Designing a minibinder against a Bacteroidota pyrophosphokinase

A phenylalanine on a target loop lies at the centre of this site, with an isoleucine, a leucine and several acidic side chains around it. The target is 2-amino-4-hydroxy-6-hydroxymethyldihydropteridine pyrophosphokinase from Bacteroidota, and the binder is a helical protein of 79 residues. All structures and binding effects described here are computed, not measured.

Target sequence: MIGMYHKVLISLGSNMGNRKENINQAIQSIQLRLGGILAQSPLYQSPSWGYEDNSYFNNILCLSSSMQPLELMEILLQIELIQGRKRKQTEGYLARTIDIDIVLIEGLVIDHPKLKVPHPRMHLRRFVLKPAVDIAPDWIHELKFQSLSELLIQCKDDSKIKQVG

Starting binder: DAEFRRIQSAMQDIMAEAERGPVPKGVLRQARRDIERLMRKIERALAAGGLSGAEEHRLKKQYRALQAMLRQALVLLAQ

Computed backbone of the complex, before any changes:
């Protein structure tokens, strides 16, 4: 119990400013505040919605952490805040400097108003599944009982994402 | 392999049913027994050796999925 470590998958996304640098800064902050980075995926670019030219860059980190899930979530929210989370309204859509989300925690299901694990929409999002498969293809989704590779194969999101880093 | 897919499908159906209301304990206990039985078969196959790398990888992946199924079955049984 005490000192038990879990693997955690975390999604990073940015759609404003220098998107690569925003993600790199978030990774550095995560390493400083949390440590335990086991792997990071390639960086991917998703198509922007509508006429807006604010496409997202996304990747996935795998961490080892002994922190309680809600405590982990709060630290990640602080990192988003400190990095200057900015909102920019364009065509009814808010742009952000950095988005950080917990996607999976190994062996856990959490259904809390502030945190749901597995992330309830991860299996619908190619920009999450593809980079997650790059670093953790055999990880089992706790509620679907399938590997991330299997979820990517059946994913109906056909967005044309491309590797940019 | 057919046994794994049958158990997986049954547990996926159980999880969907559980969102709508309680699942009968008898159904859950049968699923638990089926899961544990297949886990023991896989444990023995892995311990015996003689598997190709691909076969071993496939069985280990199935085993991890069965562990997830067992955890969820036990959560539902405790309710």

The binder's first and third helices meet the target's Phe145 through Gln8, Met11, Met15, Ala68, Met69 and Gln72. Each round is compared with the parent sequence, meaning the best design up to that point. Substitutions are always in the binder.

1. If we make Gln8Arg, do we lose predicted affinity? No, we gain it, and Arg8 enters the parent sequence. On helix 1, glutamine hydrogen-bonds to the backbone of the target's Phe145. Arginine lies against Phe145 and Gln146 and forms a salt bridge with the target's Glu150. Its length and positive charge probably suit this acidic edge of the site.

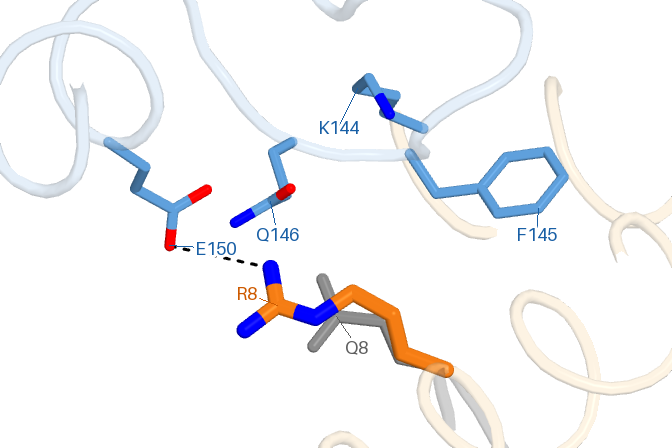
Gln8Arg beside the target's Phe145, Gln146 and Glu150, with the old side chain gray, the new one orange and target residues blue. The close-ups each come from a single predicted structure, whose polar contacts are dashed; the discussion ignores those that don't recur across predictions.

2. Would Ala68Gly strengthen the binder's modelled grip? No, it weakens it, so alanine stays. On helix 3, its methyl group rests against the target's Glu142 and Phe145, whereas glycine only grazes Phe145. Some contacts form elsewhere, but the binder's His57 and Arg71 lose their bonds to the target's Asp138 and Glu142. Glycine may both leave a gap and loosen the helix.

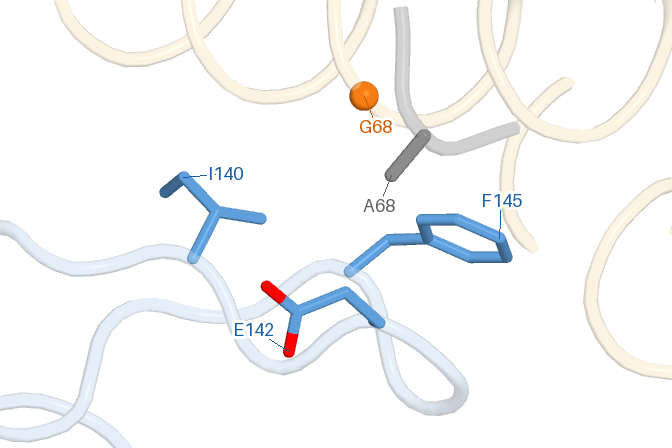
Ala68Gly with the target's Ile140, Glu142 and Phe145.

3. Do Arg8Lys and Arg71Gly together strengthen or weaken the predicted complex? They weaken it greatly and are dropped. Lys8 still touches the target's Phe145 but lacks the salt bridge to Glu150, while Gly71 on helix 3 gives up the one to Glu142. The binder's Glu19 also comes near the target's like-charged Asp111. The lost charge pairs are a plausible cause, though neither substitution is tested alone.

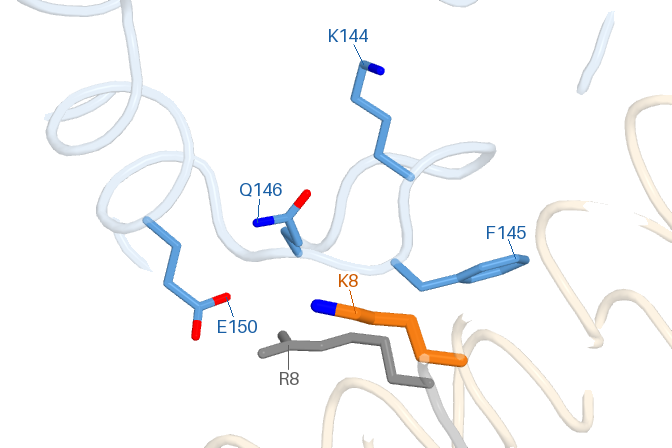
Arg8Lys with the target's Phe145, Gln146 and Glu150.

4. Does combining Arg58Glu and Ala65Ile on helix 3 weaken predicted binding? No, it strengthens it, and both are carried forward. Alanine at 65 touches the target's Ile140, and the larger isoleucine reaches Phe145 as well. Position 58 has no lasting target contact either way. Fuller hydrophobic packing is a tempting explanation, but this round cannot assign the credit.

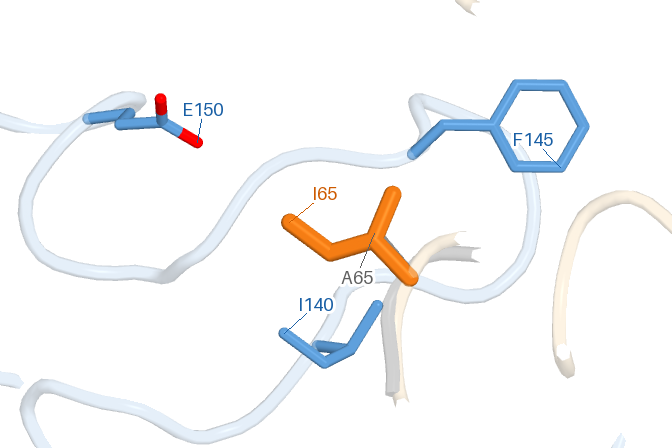
Ala65Ile with the target's Ile140, Phe145 and Glu150.

5. How does binding fare with Ile65Ala and Leu74Asn? It is predicted to be about unchanged, and the parent sequence stands. Ala65 keeps the target's Ile140 but loses Phe145, and position 74 on helix 3 stays out of the interface. The binder's Gln72 gains a hydrogen bond to the target's Glu142, which may compensate. The result casts doubt on isoleucine as the sole source of the previous gain.

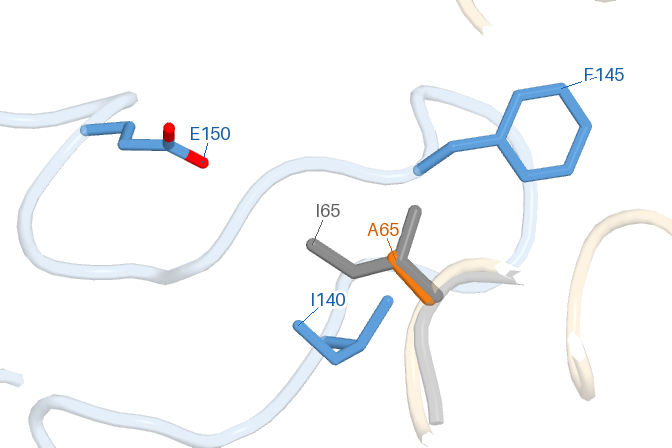
Ile65Ala with the target's Ile140, Phe145 and Glu150.

6. Is the Met69Ile variant expected to bind more tightly or more loosely than the parent sequence? More loosely, so methionine remains. Both side chains touch the target's Phe145 from helix 3, but with isoleucine the neighbouring Ala68 loses its contact with that residue. Flexible methionine may mould to the ring better than a side chain that branches near the backbone.

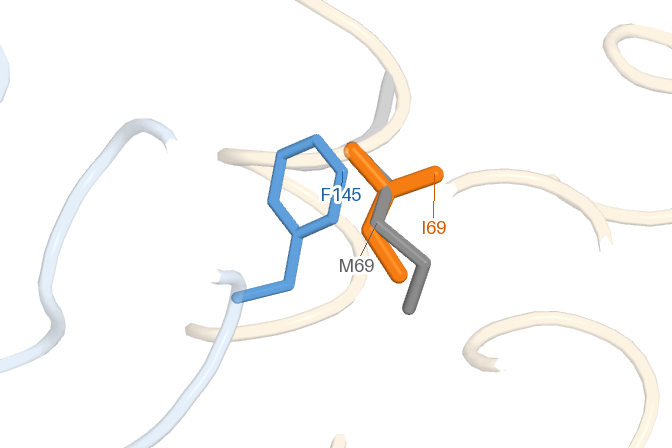
Met69Ile with the target's Phe145.

7. If we make Leu38Met, does predicted affinity fall? No, it holds about level, and the parent keeps leucine. Position 38 is on helix 2, where neither residue engages the target. Exchanging similar hydrophobic side chains here seems to leave the binding face undisturbed.

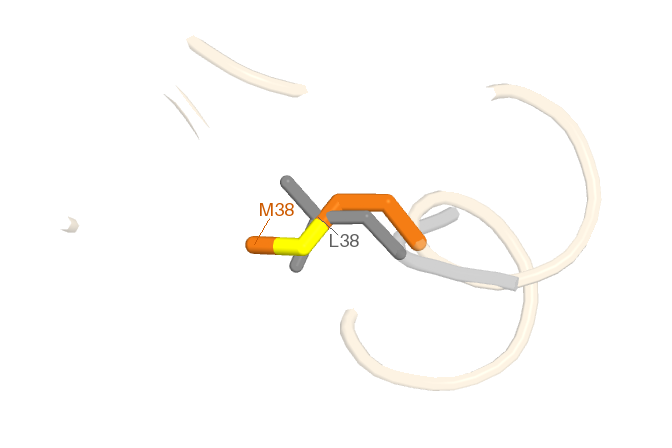
Leu38Met, with no target residue near enough to draw.

8. Would Asp1Asn tighten the modelled grip? No, binding stays roughly where it was, and the substitution is not adopted. It removes a negative charge at the binder's N-terminus, where neither side chain has a target partner.

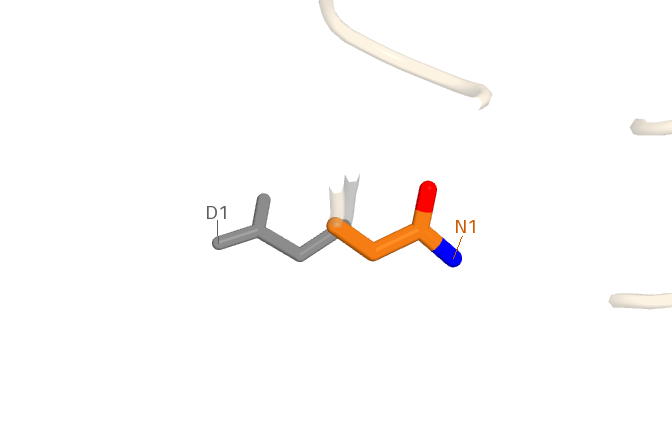
Asp1Asn, with no target residue close enough to show.

9. Does His57Lys strengthen or weaken the computed complex? It weakens it, so histidine is retained. From helix 3, histidine hydrogen-bonds to the target's Asp138, which lysine merely brushes. A positive charge looks suitable beside an aspartate, but the more rigid histidine probably positions its donor better.

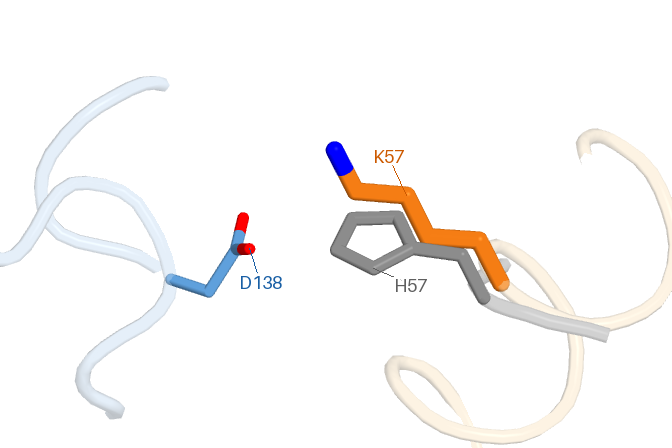
His57Lys with the target's Asp138.

10. Does Ala68Val weaken predicted binding? Yes, it does, and it is set aside. Valine keeps the target's Phe145 but trades Glu142 for Ile140. Although helix 1 picks up some packing, the binder's Arg8 loses its salt bridge to Glu150 and His57 its hydrogen bond to Asp138. The extra bulk appears to shift how the binder sits.

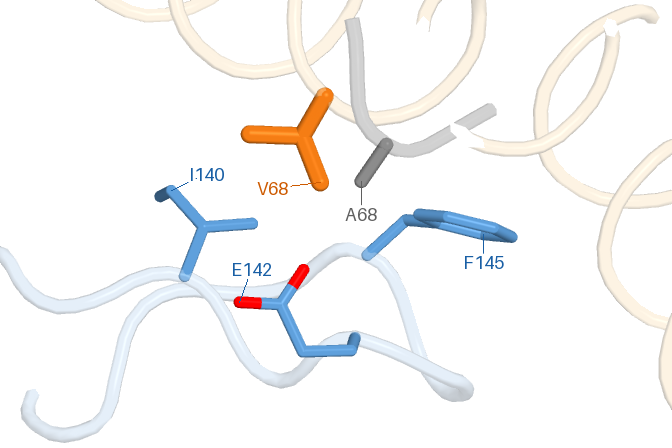
Ala68Val with the target's Ile140, Glu142 and Phe145.

11. What is the binding outcome of Arg8Met, Ala68Glu and Gln72Tyr? Predicted binding is severely impaired, and none is kept. The variant cannot be placed reliably on the target, so its contacts are unknown. Methionine cannot replace the salt bridge to the target's Glu150, glutamate would bring like charge near Glu142, and tyrosine adds bulk where Gln72 meets Leu143 and Phe145. Any of these could contribute.

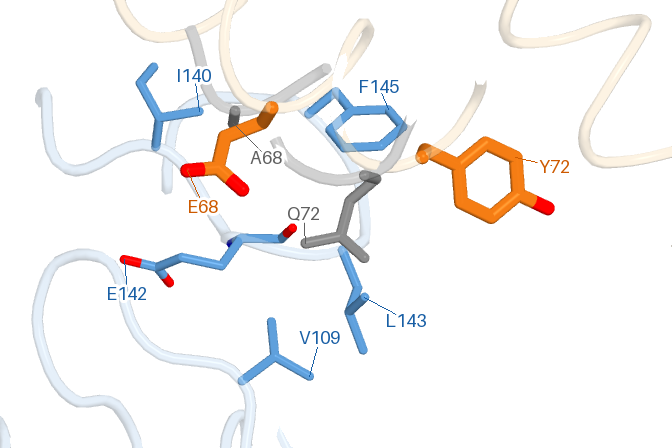
Ala68Glu and Gln72Tyr with the target's Ile140, Glu142, Leu143 and Phe145.

12. With Gly50Thr, Leu51Asp and Lys61Leu, should the binder hold on more tightly or more loosely? More tightly, by prediction, and all three join the parent sequence. On helix 3, Lys61 only skims the target's Asp138, Ile140 and Ser147, while leucine settles against Asp138 and Ser147. Positions 50 and 51 lie in a binder loop without steady target contact. Leucine's closer fit may help, but so might the altered loop.

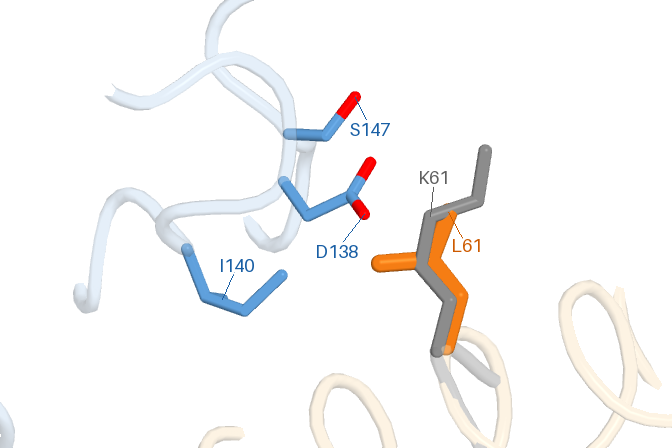
Lys61Leu with the target's Asp138, Ile140 and Ser147.

13. If we make Leu61Val, Ile65Val and Ala68Ile, do we lose predicted affinity? Yes, it falls steeply, and the parent sequence is unchanged. Val61 slips out of contact, Val65 keeps the target's Ile140 and Phe145, and Ile68 adds Ile140 to alanine's contacts. The binder's His57 loses Asp138 and Gln72 loses Leu143, as happens with Val68. That resemblance suggests crowding at 68, without isolating it.

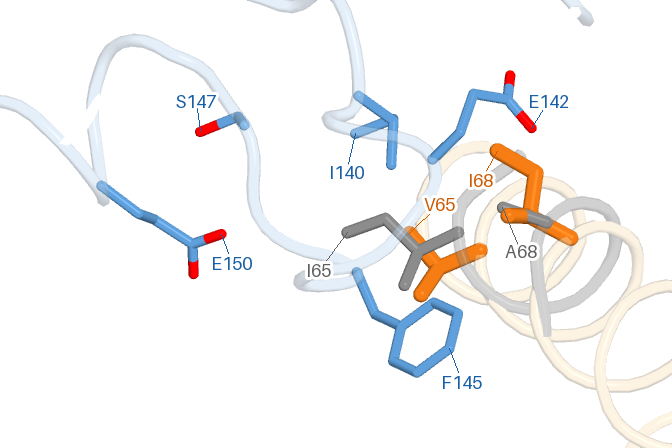
Ala68Ile and Ile65Val with the target's Ile140, Glu142 and Phe145.

14. Would Met15Leu, Arg64Trp and Ala68Asp strengthen the modelled grip? No, they weaken it drastically and are discarded. No dependable bound arrangement emerges. In the parent, Met15 touches the target's Phe145, Arg64 hydrogen-bonds to the backbone of Asp138, and Ala68 sits against Glu142 and Phe145. Aspartate beside Glu142 could be repelled, but the other substitutions also alter contact residues and may share the blame.

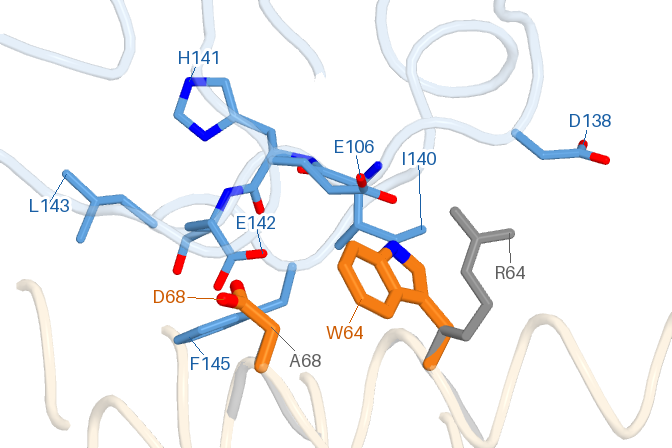
Arg64Trp and Ala68Asp overlaid on the parent's pose, with the target's Asp138, Ile140, Glu142 and Phe145.

15. Do Glu55Thr, Leu61Val and Ile65Ala strengthen or weaken the predicted complex? They do neither appreciably, so the parent stands. Position 55 makes no lasting target contact. Val61 keeps the target's Asp138 but not Ser147, and Ala65 keeps Ile140 but not Phe145. As in round 5, the binder's Gln72 gains a hydrogen bond to Glu142. Smaller residues seem tolerable at 61 and 65, which points further toward Ile68 as the trouble in round 13.

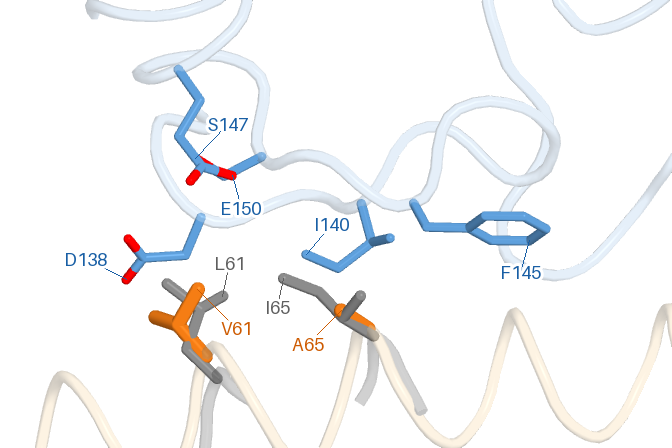
Ile65Ala and Leu61Val with the target's Asp138, Ile140, Phe145 and Ser147.

16. Does the set Arg8Phe, Gln12His and Ala68Lys weaken predicted binding? Yes, by a wide margin, and it is not taken forward. The variant's placement is too uncertain to read contacts from. Phenylalanine cannot pair with the target's Glu150, histidine may not reproduce Gln12's hydrogen bond to the Lys144 backbone, and lysine may be too long for position 68 despite the nearby Glu142. These effects cannot be separated.

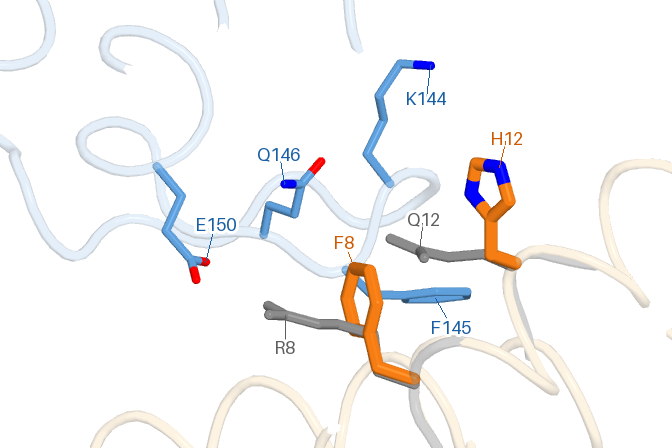
Arg8Phe and Gln12His overlaid on the parent's pose, with the target's Lys144, Phe145 and Glu150.

17. What does Ala68Phe do to binding? The prediction is much poorer, and alanine stays. The new ring touches the target's Ile140 and Glu142 but loses Phe145. The binder's Arg71 trades its Glu142 salt bridge for a hydrogen bond to the Gly107 backbone, while Leu61 and Gln72 lose Asp138 and Leu143. There seems to be too little room for an aromatic ring.

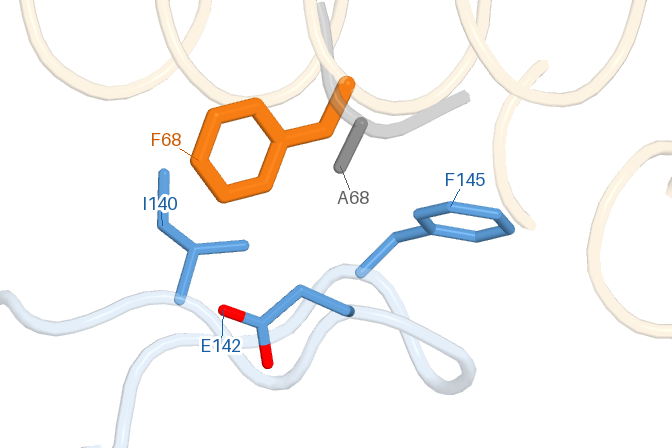
Ala68Phe with the target's Ile140, Glu142 and Phe145.

The best design overall comes from round 12 and carries Gln8Arg, Gly50Thr, Leu51Asp, Arg58Glu, Lys61Leu and Ala65Ile. It is predicted to bind far better than the starting binder, with a confidently modelled interface.

Final binder: DAEFRRIRSAMQDIMAEAERGPVPKGVLRQARRDIERLMRKIERALAAGTDSGAEEHELKLQYRILQAMLRQALVLLAQ

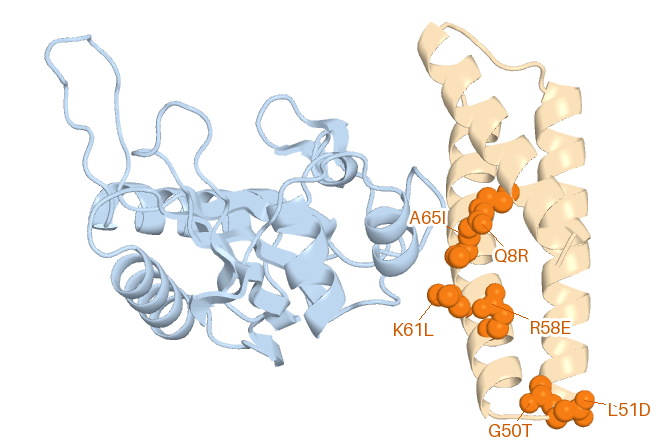
The whole final complex, with the target pale blue, the binder pale orange and side chains that differ from the start as orange spheres.

What does this target want from a binder? The predictions favor a close hydrophobic fit around its Phe145, supplied by the binder's Met11, Met15, Ile65, Ala68, Met69 and Gln72. Alanine is preferred at 68, where glycine, valine and phenylalanine each fare worse alone, and methionine is preferred to isoleucine at 69. Positions 61 and 65 appear more forgiving: the best design has leucine and isoleucine, but a variant with valine and alanine does about as well.

Around this core, the predictions favor well-placed polar partners: Arg8 for the target's Glu150, Arg71 for Glu142 and His57 for Asp138, with Gln12 and Arg64 bonding to the backbone of Lys144 and Asp138. Of these, only positions 8 and 57 are tested alone. The changes to avoid are added bulk or charge at 68, glycine in that same spot, lysine in place of His57, and combinations that strip away the salt bridges.